Designing a minibinder against a Marseillevirus DUF7793 protein

The target was a DUF7793 domain-containing protein from Marseillevirus LCMAC201, or possibly one domain of it. Its site was a largely hydrophobic surface built from helices, strands and loops, with a few polar side chains and backbone groups available for hydrogen bonds.

Target sequence: MPLVCKVCSQKPELMLLIYGHDVLSRQDIDTFSTFFNTHLHGNTPFKVFFDLRKVDMVSTSVLKSIAKSMILFETLAQGKIIATSVLVSGIIIEHTLNLLFKFKEPTTPTKITTNLDDACAFLND

The starting design was a 65-residue minibinder with three helices: SKKEKETFERLEKLLKSVKFDFATIFLIALAAQKVLPELEKNGKDDPPEFLERLVDTLIDVFKNQ

Co-folded model of the target and the binder:
Amino acid sequence: MPLVCKVCSQKPELMLLIYGHDVLSRQDIDTFSTFFNTHLHGNTPFKVFFDLRKVDMVSTSVLKSIAKSMILFETLAQGKIIATSVLVSGIIIEHTLNLLFKFKEPTTPTKITTNLDDACAFLND
Amino acid sequence: SKKEKETFERLEKLLKSVKFDFATIFLIALAAQKVLPELEKNGKDDPPEFLERLVDTLIDVFKNQ
């Protein structure tokens, strides 16, 4: 499965783990949507971890599918996201996203990094 | 530069219409993972070029929303 969605039940807080690899398809976005809808309708706040370092290909069509869902997800997520970590494949992406986020800050604490230990440490603060 | 400023202004207008949280971050990060290899194949992966292409991609993605 190019997109794997898991729950980390061993933490004091609920943590959702999203691993992407290879070529993402529309089916992967449907899997992501089903997974998050389950937790977005729950009453428990959660942390989110994305590992996108090994995502090779995402079509514009797949990106548009995500964009169509985003208003609903962000509305449902209000008050439920504690923090977000994102692992990206390289320093150019990390730097560019951090620059972009200085112009428009995410509404909840967010870490973009290439380093797994840093991403995990951010979520355990 | 004037072009970079215009690019940021377009992006800022786009992002005002969404709550900027986990799903928007996921979308932007995926777009970045898509765009950078395309630019690397053509030797055009310097940060200003990458940022401009990333913003163009995001605008296209949101165009009919």
């Amino acid at each position: 499965m190019p997109l794997v969605c898991k729950v980390c039940s061993q933490k004091p807080e609920l943590m959702l783990l999203i691993y992407g690899h290879d070529v993402l398809s529309r089916q992967d976005i449907d899997t992501f949507s089903t997974f998050f809808n389950t937790h977005l309708h729950g009453n428990t706040p959660f942390k989110v971890f994305f590992d996108l370092r090994k995502v090779d290909m995402v079509s514009t069509s797949v990106l548009k599918s995500i964009a169509k869902s985003m208003i609903l997800f962000e509305t449902l997520a209000q008050g439920k996201i504690i923090a977000t970590s994102v692992l990206v494949s390289g320093i150019i992406i990390e730097h560019t996203l951090n620059l972009l986020f200085k112009f428009k800050e995410p509404t909840t604490p967010t870490k973009i990094t290439t380093n797994l230990d840093d991403a995990c440490a951010f979520l355990n603060d | 530069s004037k072009k970079e400023k215009e690019t940021f202004e377009r992006l800022e207008k786009l992002l005002k219409s969404v709550k900027f949280d986990f799903a928007t971050i996921f979308l932007i990060a995926l777009a970045a993972q898509k765009v950078l290899p395309e630019l690397e194949k053509n030797g055009k992966d310097d940060p200003p070029e990458f940022l401009e292409r990333l913003v163009d991609t995001l605008i296209d993605v949101f165009k009919n929303q």

All structures and binding outcomes here were computed, and none was measured in an experiment. Each variant was made from the best design so far, called the template, and compared with it. Mutations always refer to the binder.

1. Phe22Lys + Ala29Ile + Val61Ala weakened the modelled interaction greatly. Phe22, at the start of the binder's second helix, had nestled among target Phe36, Phe73, Ala77 and Ile81, while Val61 met target Leu63 and Lys64. A charge in the first of these hydrophobic patches was a plausible liability, but the variant could not be placed reliably on the target. The starting design remained the template.

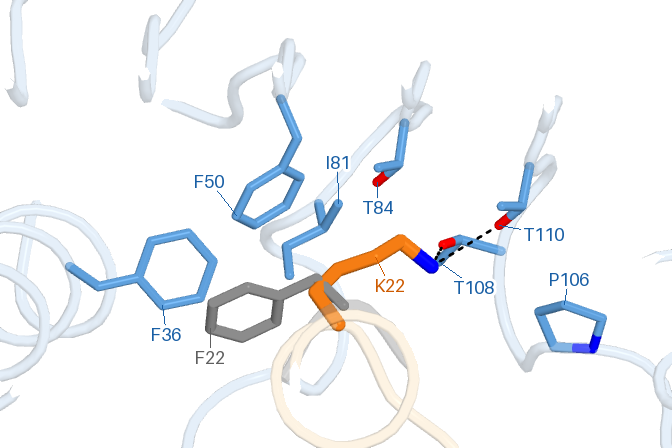
Phe22Lys is shown near target Phe36, Phe50 and Ile81, with the old side chain gray, the new one orange and target residues blue. Throughout, dashed lines are the polar contacts of just the one model drawn; only those that persist from model to model count as bonds in the text.

2. With Leu27Met + Leu36Met + Asp45Met, computed binding went down. In the second helix, Met27 kept target Leu63 and Ile66 but lost leucine's contacts with Ala67 and Met70. Met36 retained target Ile92 and Ile93, and loop position 45 stayed marginal. Branched leucine may have filled the space at 27 better than flexible methionine, although that mutation was not tested alone.

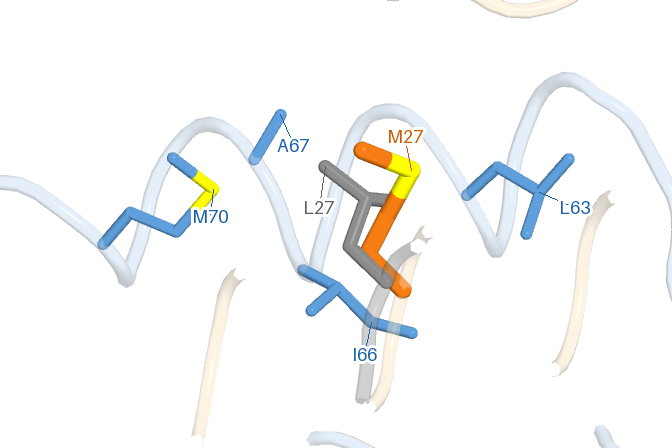
Leu27Met is shown with target Leu63, Ile66, Ala67 and Met70.

3. Leu15Ile + Asp21Glu + Phe26His + Leu54Asp scored far below the template, with no dependable binding mode. Phe26 had occupied a pocket formed by target Leu3, Phe32, Phe50 and Leu52, which offered little to a polar histidine. Asp54 also put a charge where leucine had grazed target Thr96 and Leu97. Either could have contributed.

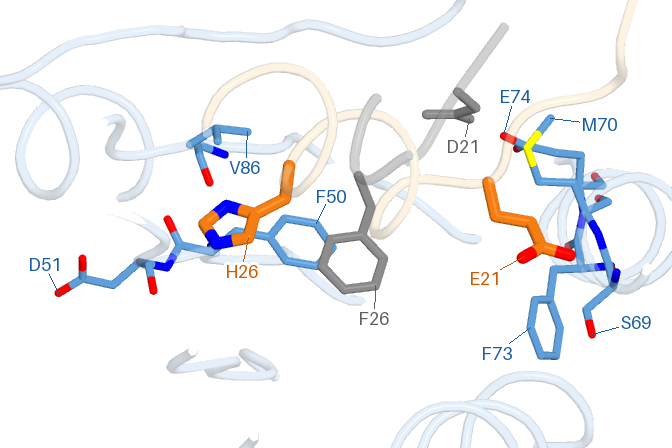
Asp21Glu and Phe26His are shown with the variant laid onto the template's pose, near target Phe50, Met70, Phe73 and Glu74.

4. The calculation disfavored Phe26Met + Ile28Leu + Lys34Glu + Asp45Glu. Met26 still reached target Phe32 and Phe50 but no longer Leu3 or Leu52, suggesting that a hydrophobic chain without the ring left the pocket underfilled. Glu34 traded target Leu63 for contact with Val58, including a hydrogen bond to its backbone. Positions 28 and 45 remained peripheral.

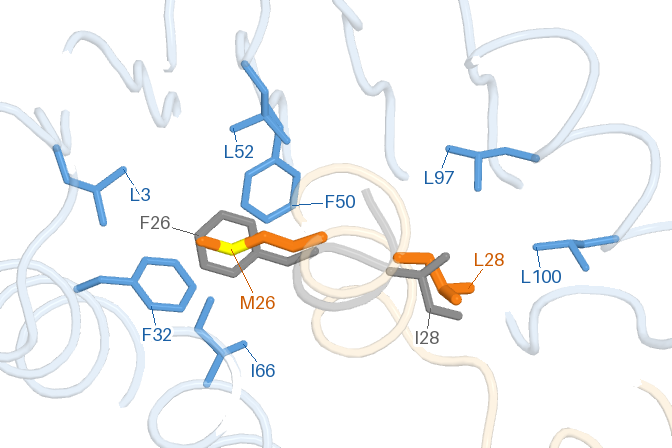
Phe26Met and Ile28Leu are shown with target Leu3, Phe32, Phe50, Leu52, Leu97 and Leu100.

5. Phe8Asp + Val18Leu + Ile28Asn + Leu36Met sent computed binding sharply down, and the position of the binder became uncertain. Phe8, in the first helix, had rested against target Leu99 and Phe103, and Ile28 had brushed target Leu97, Leu100 and Phe101. Both became polar beside hydrophobic surface, but their effects could not be separated.

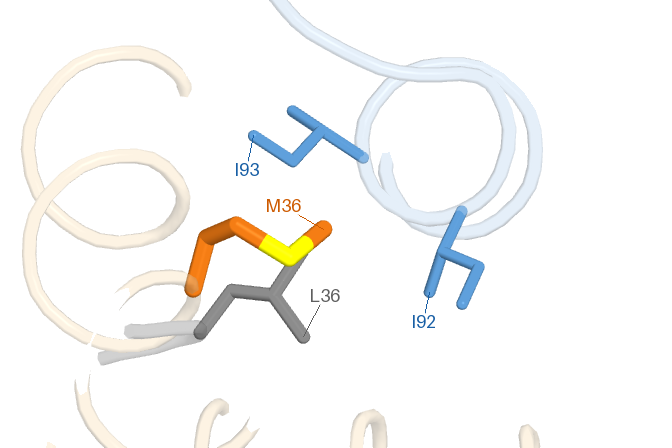
Leu36Met is shown with target Ile92 and Ile93.

6. Phe20Val + Ala23Tyr + Leu54Ala was strongly disfavored by the calculation. Tyr23 reached much further than alanine, touching target Phe32, Ile66, Ser69, Met70 and Phe73 and hydrogen bonding to Ser33. In the binder's loop, Val20 kept the backbone bonds to target Thr107 but lost Glu105, while Ala54 had no lasting target contact. The contacts did not explain so large a drop; smaller residues at 20 and 54 may have loosened the binder's own core.

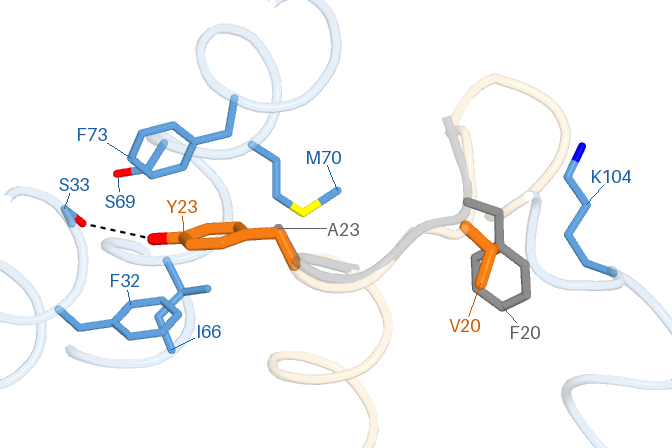
Phe20Val and Ala23Tyr are shown with target Phe32, Ser33, Met70, Phe73 and Lys104.

7. For Leu15Arg + Ile25His + Phe26Lys + Gln65Arg, the modelled interaction was far weaker, and no trustworthy complex emerged. Ile25 had lain against target Phe101, Pro106 and Thr110, next to the pocket holding binder Phe26. Burying polar or charged groups at both positions would probably be costly, since they would give up water with few partners in return.

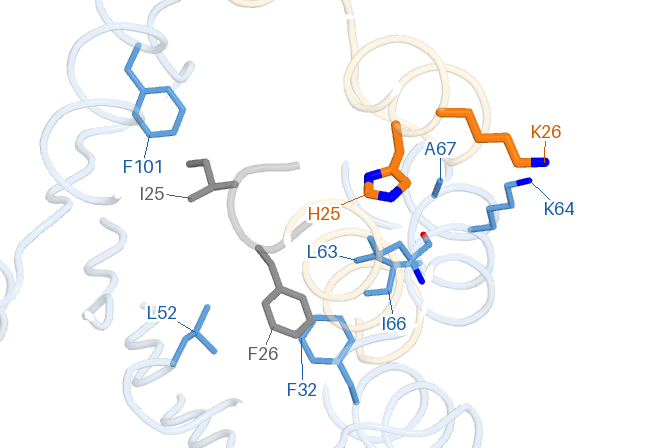
Ile25His and Phe26Lys are shown with the variant laid onto the template's pose, near target Phe32, Leu52, Ile66 and Phe101.

8. Ala23Ile + Phe26Asp + Leu27Lys also scored far below the template. Charges replaced the binder's pocket-filling Phe26 and the leucine that had met target Leu63, Ile66, Ala67 and Met70. That mismatch was the likeliest cause, and with no reliable placement, little could be learned about Ile23.

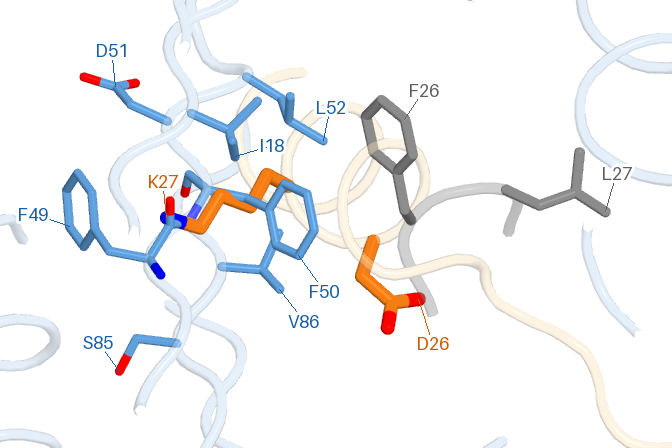
Phe26Asp and Leu27Lys are shown with the variant laid onto the template's pose, near target Phe49, Phe50, Asp51 and Leu52.

9. Computed binding fell steeply with Ala23Ser + Ile28Lys + Leu30Gln, leaving the arrangement of the complex unresolved. Leu30 had fitted against target Leu24, Leu52 and Val55. All three mutations made the second helix more polar, which probably suited its hydrophobic surroundings poorly.

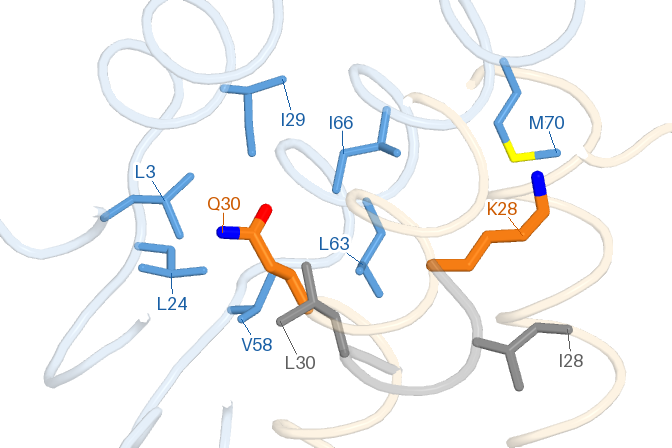
Leu30Gln and Ile28Lys are shown with the variant laid onto the template's pose, near target Leu24, Val58, Leu63 and Ile66.

10. Leu11Lys + Phe22Met + Ala31Arg made the modelled interaction much weaker, again without a credible binding mode. Leu11 had touched target Leu100, and Ala31 had sat just within reach of target Leu63. Long, charged side chains there seemed more disruptive than the still hydrophobic Met22, though this remained an inference. The template was still the starting design.

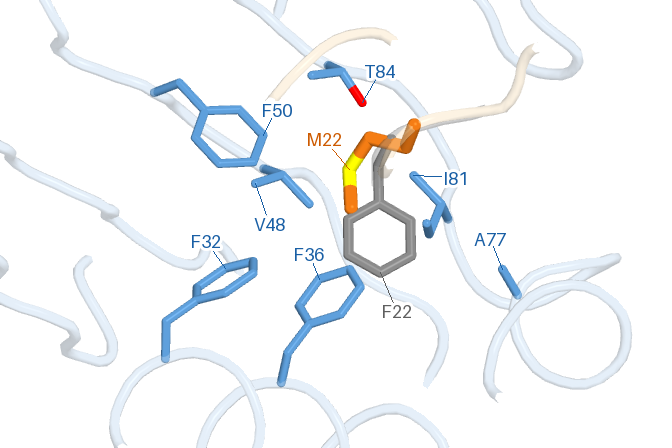
Phe22Met is shown with target Phe32, Phe36, Val48, Ala77 and Ile81.

11. Phe22Pro + Leu36Phe + Phe50Leu scored above the template and replaced it. Pro22 kept target Phe36 and Ile81, gave up Phe73 and Ala77, and added Val48. Proline often suits the first turn of a helix and may have steadied this one. Positions 36 and 50 swapped side chains yet kept their partners, target Ile92 and Ile93, plus Thr96 for position 50. Elsewhere, binder Val18 gained a backbone hydrogen bond to target Lys104, while binder Asp21 lost hydrogen bonds to target Glu74 and Thr108. No single mutation could be credited.

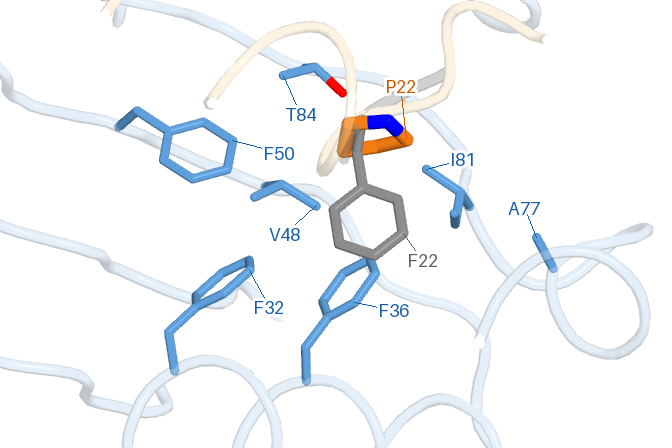
Phe22Pro is shown with target Phe36, Val48, Ala77 and Ile81.

12. Glu4Val + Phe8Met + Leu11Met + Ala32Leu scored far below the new template. Leu32 pressed against target Ile93, Thr96 and Leu97, where alanine had only skimmed the surface. The methionines kept target Phe103 and Leu100, and position 4 stayed off the interface. Binder Pro22 lost target Val48 and binder Ile25 lost target Pro106, so the extra bulk at 32 may have displaced the helix.

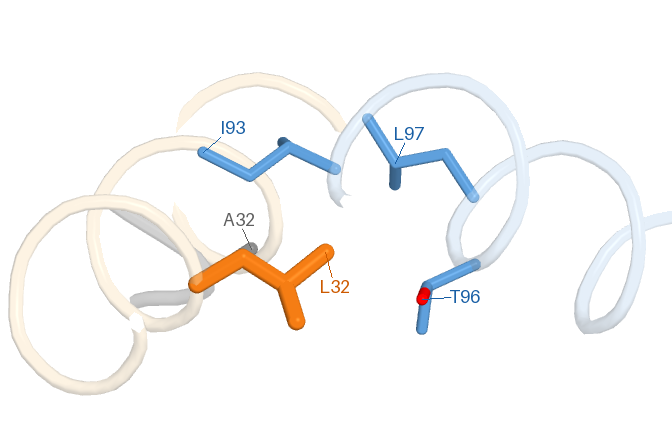
Ala32Leu is shown with target Ile93, Thr96 and Leu97.

13. With Leu27Thr + Gln33Thr + Phe36Gly + Pro47Ser, computed binding dropped a long way. Thr33 touched target Val55 but lost glutamine's hydrogen bonds to the backbone of target Leu52 and Ser89, presumably being too short. Gly36 and Ser47 largely let go of the target helix bearing Ile92, Ile93 and His95, and Thr27 lost target Ala67. Glycine may also have destabilized the binder's second helix.

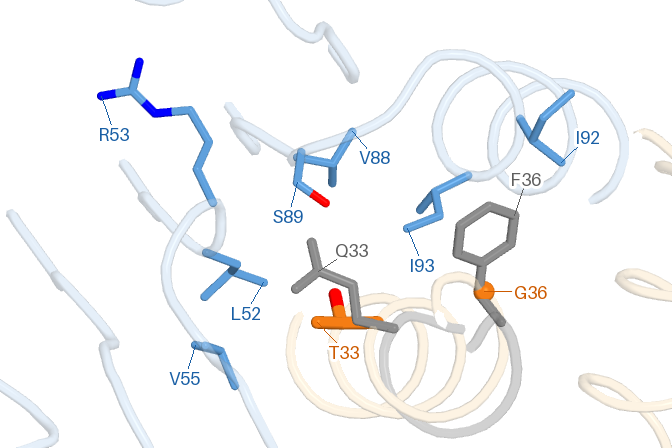
Gln33Thr and Phe36Gly are shown with target Leu52, Val55, Ser89, Ile92 and Ile93.

14. The calculation strongly disfavored Ala23Leu + Ala29Val + Ala31Gly + Asp60His. Leu23 extended from target Phe73 to Phe32, Phe36 and Met70, and Val29 settled against target Leu52, Val86, Val88 and Leu97. Gly31 loosened contact with target Leu63, while His60 stayed marginal. The added contacts did not explain the result, though crowding at 29 or a mid-helix glycine might have.

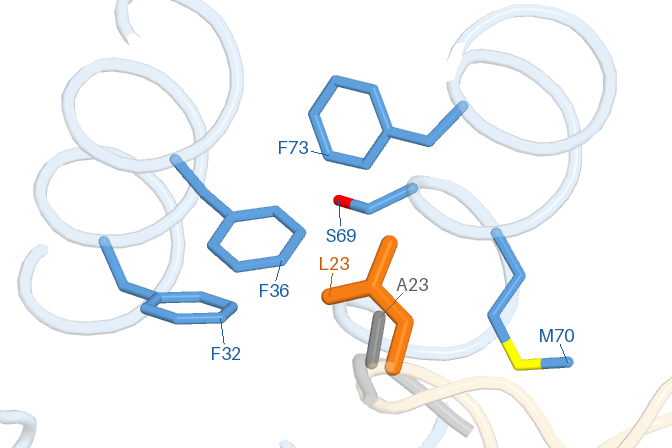
Ala23Leu is shown with target Phe32, Phe36, Met70 and Phe73.

15. Ala23Ile + Lys34Arg + Phe36Ser + Pro47Ala gave a weaker modelled interaction. Ile23 reached target Phe32, Phe36, Met70 and Phe73, and Arg34 left target Leu63 to meet Met57 and hydrogen bond to the Val58 backbone. However, Ser36 lost target Ile92, and Ala47 only grazed it. Uncovering that hydrophobic residue may have outweighed any gains, and the template stayed unchanged.

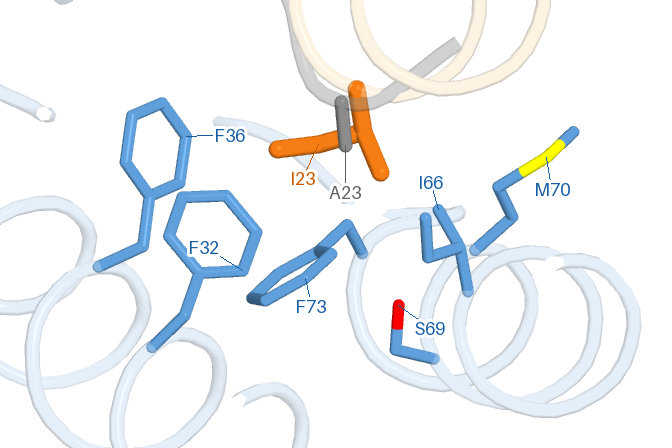
Ala23Ile is shown with target Phe32, Phe36, Ile66, Met70 and Phe73.

16. Phe8Glu + Val18Ile + Ala23Ile + Gln33Glu was favored by the calculation and became the template. Ile23 made the same contacts as in the previous variant, now with binder Phe36 and Pro47 intact. Glu33 lost target Leu52 but hydrogen bonded to both the backbone and side chain of target Ser89, good partners for a carboxylate. Glu8 still touched target Phe103, and Ile18 kept the backbone bond to target Lys104. The gains at 23 and 33 were plausible contributors, but neither was isolated.

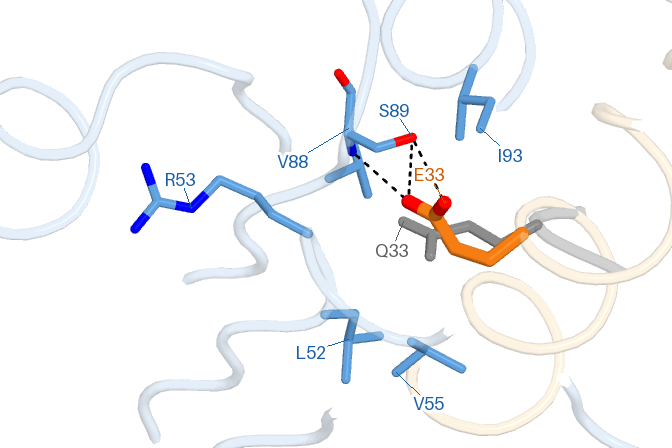
Gln33Glu is shown with target Leu52, Val88, Ser89 and Ile93.

17. Leu11Phe + Ile18Leu + Thr24Arg + Leu50Ile scored far below that template and was not kept. Arg24 added a salt bridge with target Glu74, and Leu18 retained its backbone bond. However, Ile50, in the third helix, kept only target Thr96, losing Ile92 and Ile93, and Phe11 lost target Phe103. The lost hydrophobic contacts may have cost more than the salt bridge returned.

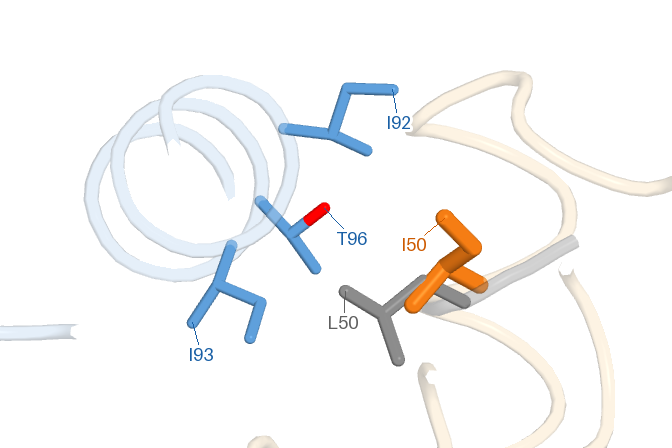
Leu50Ile is shown with target Ile92, Ile93 and Thr96.

The best design was variant 16, whose computed binding was far above that of the start and whose interface was predicted with confidence. It carried Phe8Glu + Val18Ile + Phe22Pro + Ala23Ile + Gln33Glu + Leu36Phe + Phe50Leu.

Final sequence: SKKEKETEERLEKLLKSIKFDPITIFLIALAAEKVFPELEKNGKDDPPELLERLVDTLIDVFKNQ

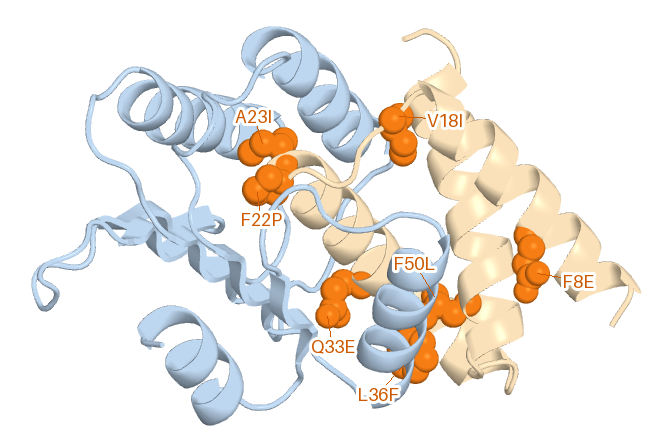
The whole final complex is shown with the target pale blue, the binder pale orange and side chains that differ from the start as orange spheres.

Overall, the predictions favored a hydrophobic second helix at the center of the interface. It placed Phe26 in the target's Leu3, Phe32, Phe50 and Leu52 pocket, flanked by aliphatic Ile23, Ile25, Leu27 and Leu30, with Pro22 at its start. Binder Phe36, Pro47 and Leu50 covered the target surface around Ile92, and binder Leu11 and Phe20 met the stretch from target Leu100 to Pro106. Polar anchoring came from the binder's backbone at 18 and 20, bonding to target Lys104 and Thr107, and from Glu33 reaching target Ser89.

The predictions argued against polar or charged residues at binder positions 25 to 28 and 30, small residues at 36, glycine within the second helix, and extra bulk at 29 or 32. Because mutations always came in groups, these were patterns and not proven single effects. They favored preserving the hydrophobic fit across the whole site, since new contacts in one place often came with lower computed binding overall.